The target is the phage tail terminator protein from Pseudoalteromonas.

Target sequence: MVELTDNHLLASEPLKTALQAVPGIRHVQYLNELDELDQVQYTPTLFYLYFGDDISDKANAGASMQLKQTWLVVLVDRLGCEQSTGKLLTSTIRALAGKKTDMVGPWQRVNTPIKPRYTKGYGFFPLAFTSQFKMRGN

Starting minibinder sequence: SERLRRELERLQEEKQRIMEEAEEELRQPASPGSRARLVDLAQRILDVLLRIYEVADAIAEEEAEEASQ

Here is the predicted structure of the unmutated complex.
Amino acid sequence: MVELTDNHLLASEPLKTALQAVPGIRHVQYLNELDELDQVQYTPTLFYLYFGDDISDKANAGASMQLKQTWLVVLVDRLGCEQSTGKLLTSTIRALAGKKTDMVGPWQRVNTPIKPRYTKGYGFFPLAFTSQFKMRGN
Amino acid sequence: SERLRRELERLQEEKQRIMEEAEEELRQPASPGSRARLVDLAQRILDVLLRIYEVADAIAEEEAEEASQ
């Protein structure tokens, strides 16, 4: 269990690196960063985003706590290539579920709190993963 | 068209505003309703991204039509 010291989003870089290694993914980007206009149509793309913490009741020691972070991972792909999209989803899940990314993990796939979105040309397929961390109160 | 490019810029600005709101929510101590607000914000971000992809496709289609004339 990795300790969060001075970077609450410490998992961001190991997560990005793991997503960049998924075969067939053209682009990986943190969701809240500004896109260059000429990159806005990249597919397949994986977006990722920190989605908050859950604090365990078992972490009631005053000097430390255990927390579970949720990270969202959203695949964007063109519609009409459903066999390809299915393989990309499987590859993305396999890259994280039950795996460590550098010193962070293992990741656990959980139910995503957000729904898929579709346009005429694109599908947005959300996934959610959690990992455990510890943190000192002082 | 210039209209579509301006719409794309407005959508990027809207995305930025929603993401700033989500970041502010995450900085606050957890409270009743925080999870539901984060879900709503994430859904709104994805809706804006969907529109961004649609507008970018419309720009690409216009440019292809102009090139073929």

All structures and binding effects described here were computed, not measured.

## Mutant 1: Gln43 to Asn

Gln43, in the binder's second helix, lay against target Arg117. Shortening it to Asn was predicted to leave binding about the same, so the starting design remained the running best. Asn43 hydrogen-bonded to Arg117 and touched target Ile114, but these added contacts brought no evident benefit.

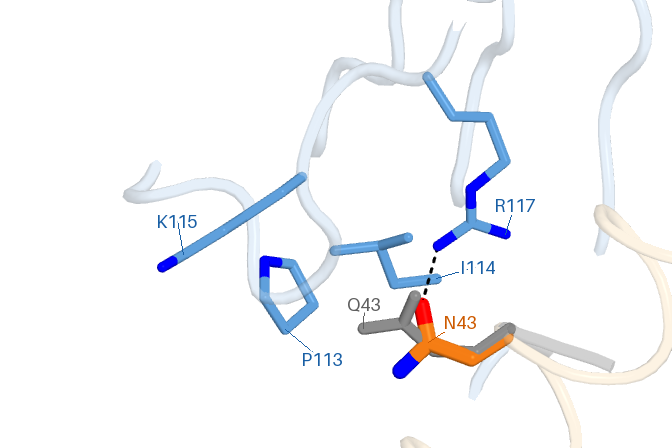
Binder Gln43 (gray) to Asn (orange), with target Pro113, Ile114, Lys115 and Arg117 in blue. Here and below, any dashes link polar atoms that lie close in one sampled model; only those that persist from model to model count as bonds in the text.

## Mutant 2: Gln12 to Phe and Leu50 to Val

In the first helix, Gln12 only grazed target Asp35, Leu37 and Val40; in the second, Leu50 touched target Thr119. Substituting Phe and Val, respectively, was predicted to boost binding, and this mutant became the running best.

Phe12 rested against target Leu34, Asp35, Glu36 and Val40, while Val50 reached target Arg117, Thr119 and Phe124. Binder Lys15 also gained hydrogen bonds to the target backbone at Asn32 and Leu34. The broad ring may have helped seat this target loop against the helix, although the mutant did not separate the two substitutions.

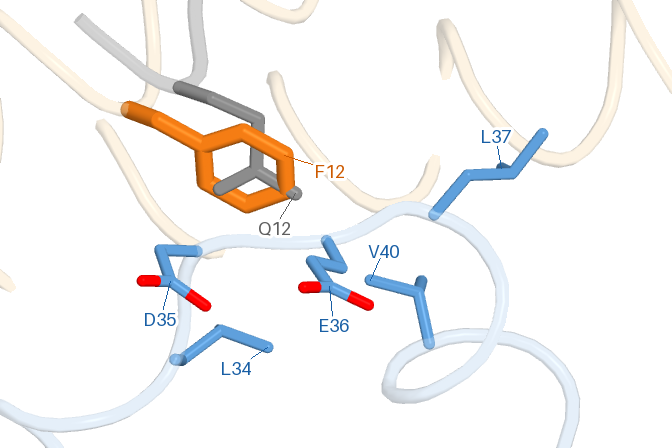
Gln12 to Phe, with target Leu34, Asp35, Glu36, Leu37 and Val40.

## Mutant 3: Ile52 to Val

Ile52, a second-helix contact for target Val40, was trimmed to Val. The substitution was predicted to be harmless but was not carried forward. Val52 still touched Val40, although binder Phe12 and Ala56 no longer did. A slightly smaller hydrophobic side chain apparently sufficed.

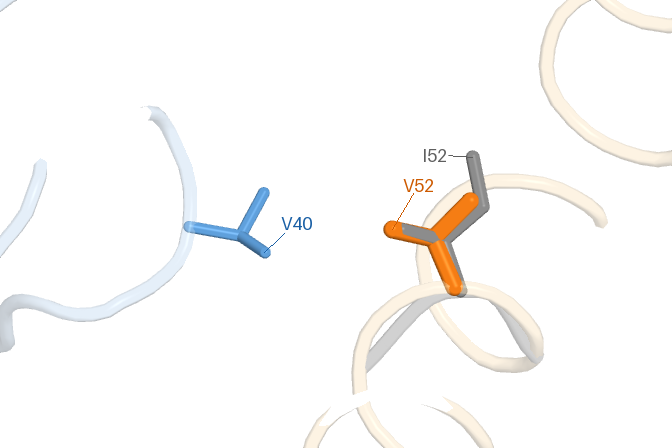
Ile52 to Val, with target Val40.

## Mutant 4: Leu38 to Ala and Ile59 to Thr

Far apart on the second helix, Leu38 touched target Phe51 and Ile59 touched target Leu37. Their replacement by Ala and Thr was predicted to diminish binding, and neither was kept. Both new residues retained the same partners. Smaller or more polar side chains probably buried these hydrophobic partners less well, but the cost could not be assigned to either position.

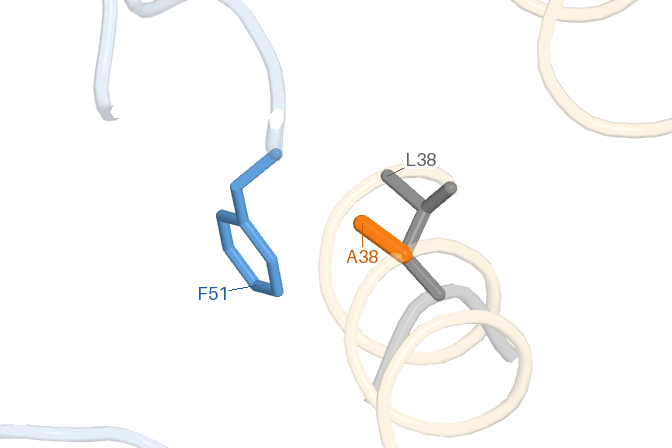
Leu38 to Ala, with target Phe51.

## Mutant 5: Phe12 to Val

Phe12, which covered target Leu34, Asp35, Glu36 and Val40, was changed to Val. This was predicted to be harmful, and the running best kept Phe. Val12 made only glancing contact with target Leu34 and Leu37, and binder Ile59 lost its contact with Leu37. Hydrophobicity alone seemed insufficient, presumably because Val lacked the reach of the ring.

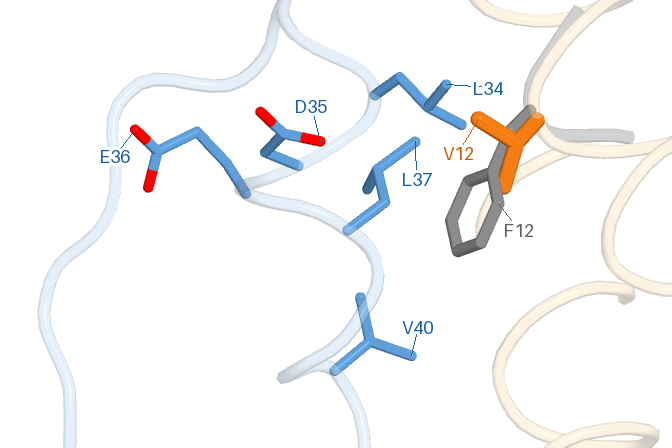
Phe12 to Val, with target Leu34, Asp35, Glu36, Leu37 and Val40.

## Mutant 6: Leu26 to Asn

Leu26 in the first helix leaned on Tyr50 in a target strand. Asn at this position was predicted to boost binding, and it joined Phe12 and Val50 in the running best.

Asn26 preserved the Tyr50 contact and added a hydrogen bond to the backbone of target Phe51, while binder Met19 gained contact with target Leu31. An amide can pair with an exposed backbone group as a hydrocarbon cannot, which likely explained the gain.

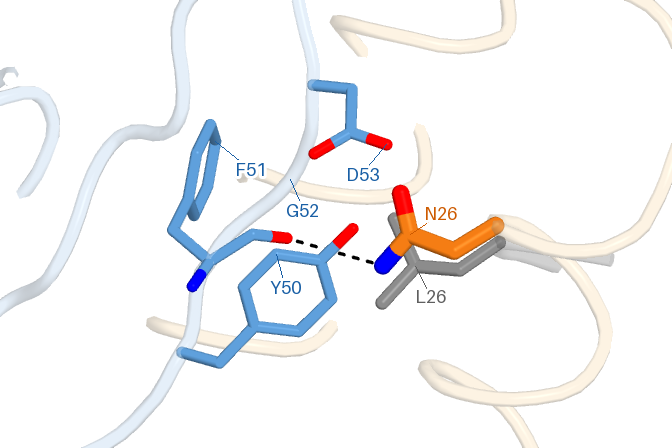
Leu26 to Asn, with target Tyr50, Phe51, Gly52 and Asp53.

## Mutant 7: Arg5 to Trp and Ile45 to Ala

Arg5, early in the first helix, scarcely reached target Leu37, and Ile45 in the second helix touched target Leu49. With Trp and Ala in their places, predicted binding was essentially unchanged, and the running best stood. Trp5 settled against Leu37, whereas Ala45 only brushed target Leu31. A gain may have offset a loss, or both substitutions may have mattered little.

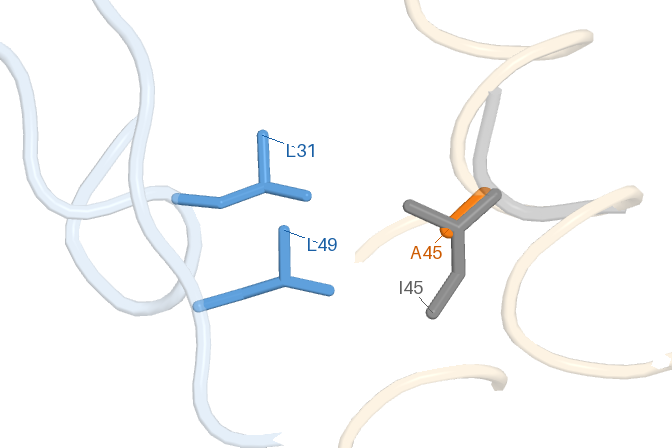
Ile45 to Ala, with target Leu31 and Leu49.

## Mutant 8: Phe12 to Arg

Arg replaced Phe12, whose ring lay along target Leu34, Asp35 and Glu36. The substitution was predicted to diminish binding sharply and was dropped. Arg12 hydrogen-bonded to the Asp35 backbone but did not reproduce the ring's packing, and binder Lys15 lost its bond to the Leu34 backbone. Despite its acidic residues, this loop appeared to favor a flat nonpolar surface over a flexible positive side chain at this spot.

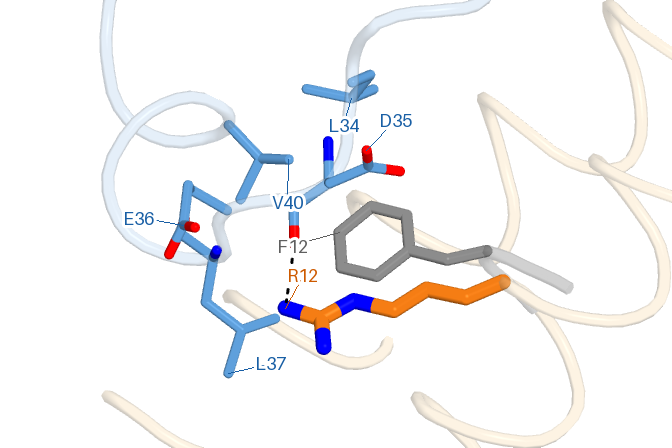
Phe12 to Arg, with target Leu34, Asp35, Glu36, Leu37 and Val40.

## Mutant 9: Phe12 to Val and Glu23 to Asn

This mutant altered both Phe12, on the target's Leu34 to Glu36 loop, and Glu23, which hydrogen-bonded to target Asn32 from farther along the first helix. The pair was predicted to be harmful and was not retained.

Val12 touched target Leu37 instead, Asn23 had no lasting partner, and binder Lys15 lost its bonds to the Asn32 and Leu34 backbone. Because Val12 alone had already been unfavorable, the result did not establish a cost for Asn23.

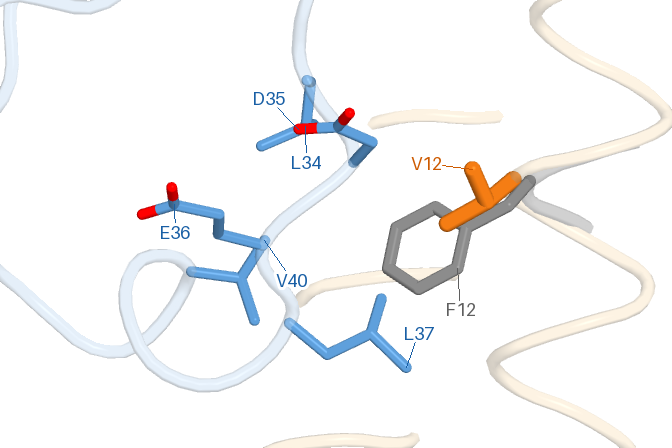
Phe12 to Val, with target Leu34, Asp35, Glu36, Leu37 and Val40.

## Mutant 10: Lys15 to Pro

From the first helix, Lys15 hydrogen-bonded to the target backbone at Leu31, Asn32 and Leu34 and lay against both leucines. Pro was predicted to be very harmful here, so Lys stayed.

Pro15 kept only a contact with Leu31, and binder Met19 and Glu23 lost their interactions with Asn32. Proline cannot donate hydrogen bonds and tends to bend helices, so both lost bonding and local distortion may have contributed.

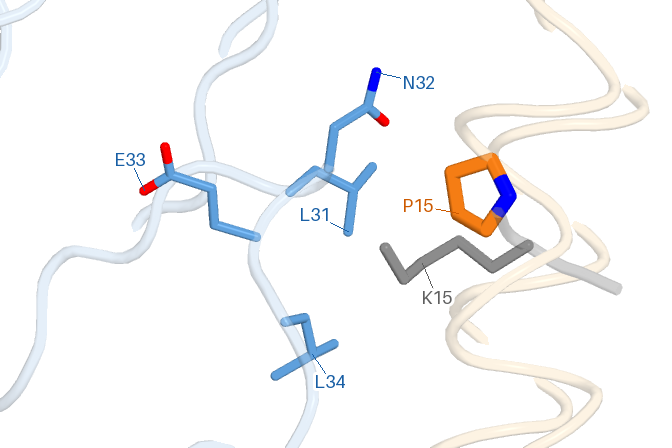
Lys15 to Pro, with target Leu31, Asn32, Glu33 and Leu34.

## Mutant 11: Leu38 to Val and Val39 to Leu

The second-helix neighbors Leu38 and Val39 both touched target Phe51, and Val39 also met target Pro113. Swapping them was predicted to diminish binding greatly, and the running best was unchanged. Val38 still reached Phe51, but Leu39 touched only Pro113. Since composition was preserved, the placement of bulk around Phe51 probably mattered, although neither substitution was tested alone.

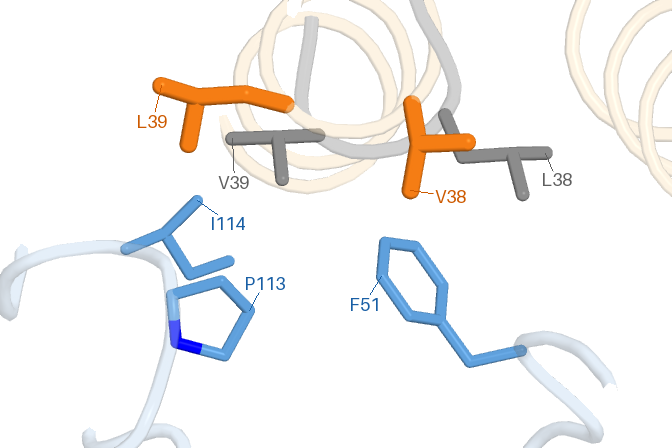
Leu38 to Val and Val39 to Leu, with target Phe51, Pro113 and Ile114.

## Mutant 12: Phe12 to His and Glu54 to Arg

His replaced Phe12 beside target Leu34, Asp35 and Glu36, and Arg replaced Glu54, a second-helix contact for target Thr119. Together they were predicted to diminish binding, and both were set aside.

His12 touched Asp35 and hydrogen-bonded to the Leu34 backbone, while Arg54 kept the Thr119 contact and added a hydrogen bond to it. Poorer loop coverage by the smaller, more polar ring would fit the other position 12 results, but an effect of Arg54 could not be excluded.

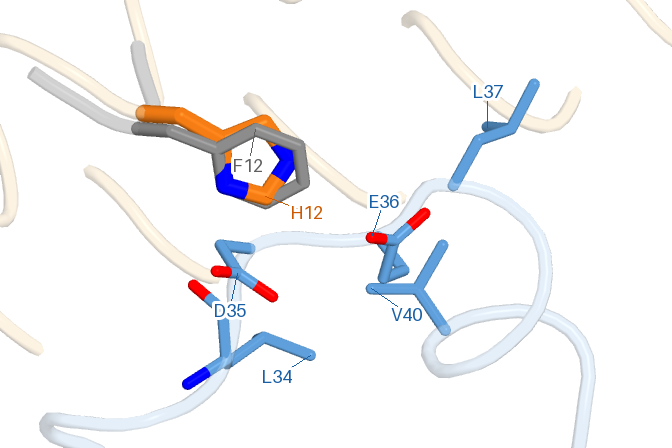
Phe12 to His, with target Leu34, Asp35, Glu36, Leu37 and Val40.

## Mutant 13: Phe12 to Gln and Val50 to Leu

Phe12, on the same target loop, and Val50, against target Arg117, Thr119 and Phe124, were returned to their starting identities. The reversal was predicted to be strongly harmful and was not adopted.

Gln12 merely skimmed the target, and Leu50 touched only Thr119. Binder Lys15 lost its bonds to the target backbone at Asn32 and Leu34, as did Asn26 at Phe51. One or both of Phe12 and Val50 may therefore have helped position the binder for hydrogen bonding elsewhere.

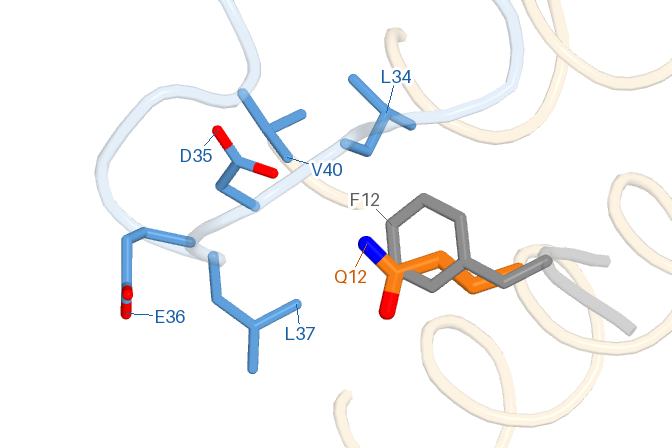
Phe12 to Gln, with target Leu34, Asp35, Glu36, Leu37 and Val40.

## Mutant 14: Glu2 to Gly and Arg35 to Lys

Glu2 in the first helix had no consistent target contact, and Arg35 in the second only brushed target Phe51 and Pro113. Changing them to Gly and Lys was predicted to be neutral, leaving the running best in place. Gly2 likewise found no partner, while Lys35 formed a salt bridge with target Asp54. Such a bridge at the interface edge may add little because water competes for both charges.

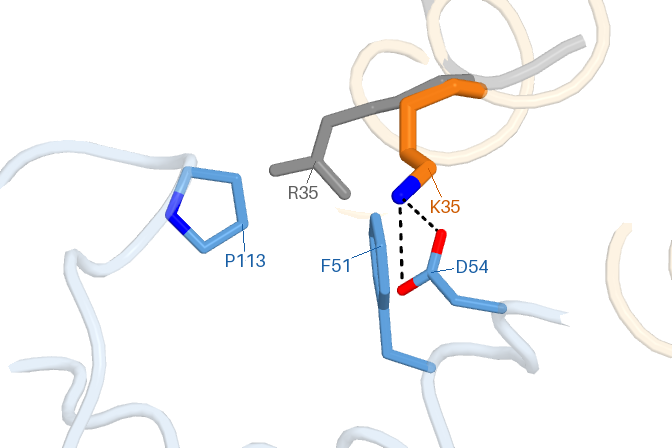
Arg35 to Lys, with target Phe51, Asp54 and Pro113.

## Mutant 15: Asn26 to Ile

Asn26 touched target Tyr50 and hydrogen-bonded to the backbone of target Phe51. Its substitution by Ile was predicted to diminish binding, so Asn was retained. Ile26 contacted target Tyr50, Phe51 and Gly52 but could not make the hydrogen bond. Together with the earlier comparison to Leu, this suggested that backbone pairing was worth more here than wider nonpolar contact.

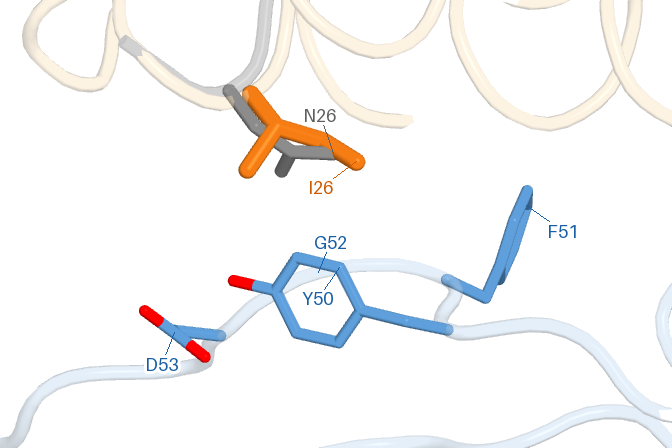
Asn26 to Ile, with target Tyr50, Phe51, Gly52 and Asp53.

## Mutant 16: Tyr53 to Phe

Tyr53 in the second helix sat among target Val40, Phe47, Val76, Tyr122 and Phe124. Removing its hydroxyl to give Phe was predicted to be harmless, though the running best kept Tyr. Phe53 contacted the same residues, implying that the ring did most of the work in this hydrophobic pocket.

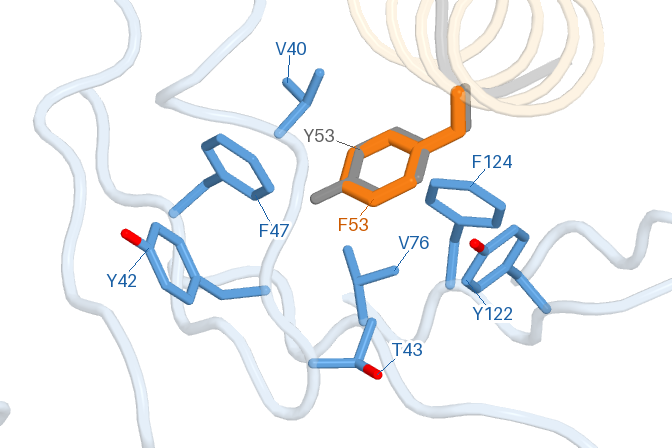
Tyr53 to Phe, with target Val40, Tyr42, Thr43, Phe47, Val76, Tyr122 and Phe124.

## Mutant 17: Val39 to Ala

Val39, in contact with target Phe51 and Pro113, was reduced to Ala. No appreciable change in binding was predicted, and the substitution was not carried forward. Ala39 kept Phe51 but lost Pro113, while binder Arg35 gained contact with Phe51 and binder Gln43 with target Lys115 and Arg117. These neighbors may have compensated for the smaller side chain.

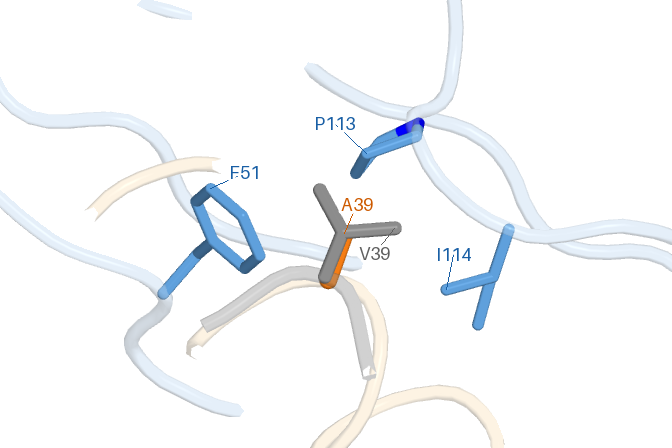
Val39 to Ala, with target Phe51, Pro113 and Ile114.

## Final design and target preferences

The best design overall was mutant 6, which carried Gln12 to Phe, Leu26 to Asn and Leu50 to Val. Together these were predicted to boost binding greatly over the starting design, and the interface was modelled with confidence.

Final sequence: SERLRRELERLFEEKQRIMEEAEEENRQPASPGSRARLVDLAQRILDVLVRIYEVADAIAEEEAEEASQ

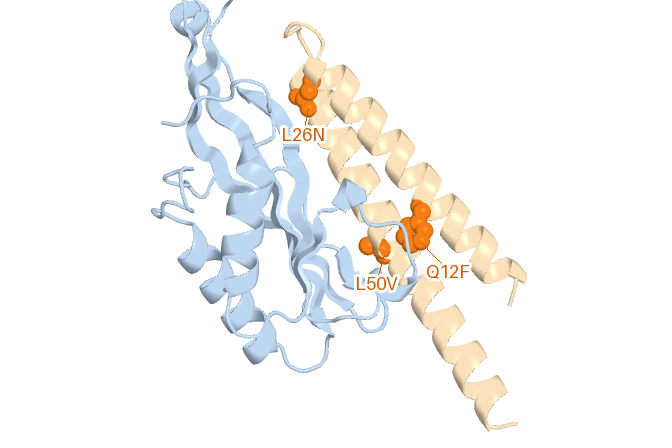
The final complex, with the target in pale blue, the binder in pale orange, and the substituted Phe12, Asn26 and Val50 side chains as orange spheres.

Along the first helix, the predictions favored a large nonpolar ring at position 12 against the target's Leu34 to Glu36 loop. They also favored side chains that hydrogen-bonded to the target backbone: Lys15 at Leu31, Asn32 and Leu34, and Asn26 at Phe51.

Along the second helix, they favored well-fitted hydrophobic residues: Leu38 beside a small residue at 39 against target Phe51, and Tyr or Phe at 53 in the pocket around target Phe47 and Phe124. Val50 against target Arg117, Thr119 and Phe124, and Ile59 against target Leu37, also belonged to the favored design, although positions 38, 50 and 59 were varied only in double mutants. Positions 39, 43 and 52 tolerated shorter side chains.

The predictions argued against small, polar or charged residues at position 12, Pro at 15, Leu or Ile at 26, swapping residues 38 and 39, and shrinking 38 and 59 together. An added hydrogen bond or salt bridge did not reliably improve predicted binding, especially where it came at the expense of the ring's packing at position 12.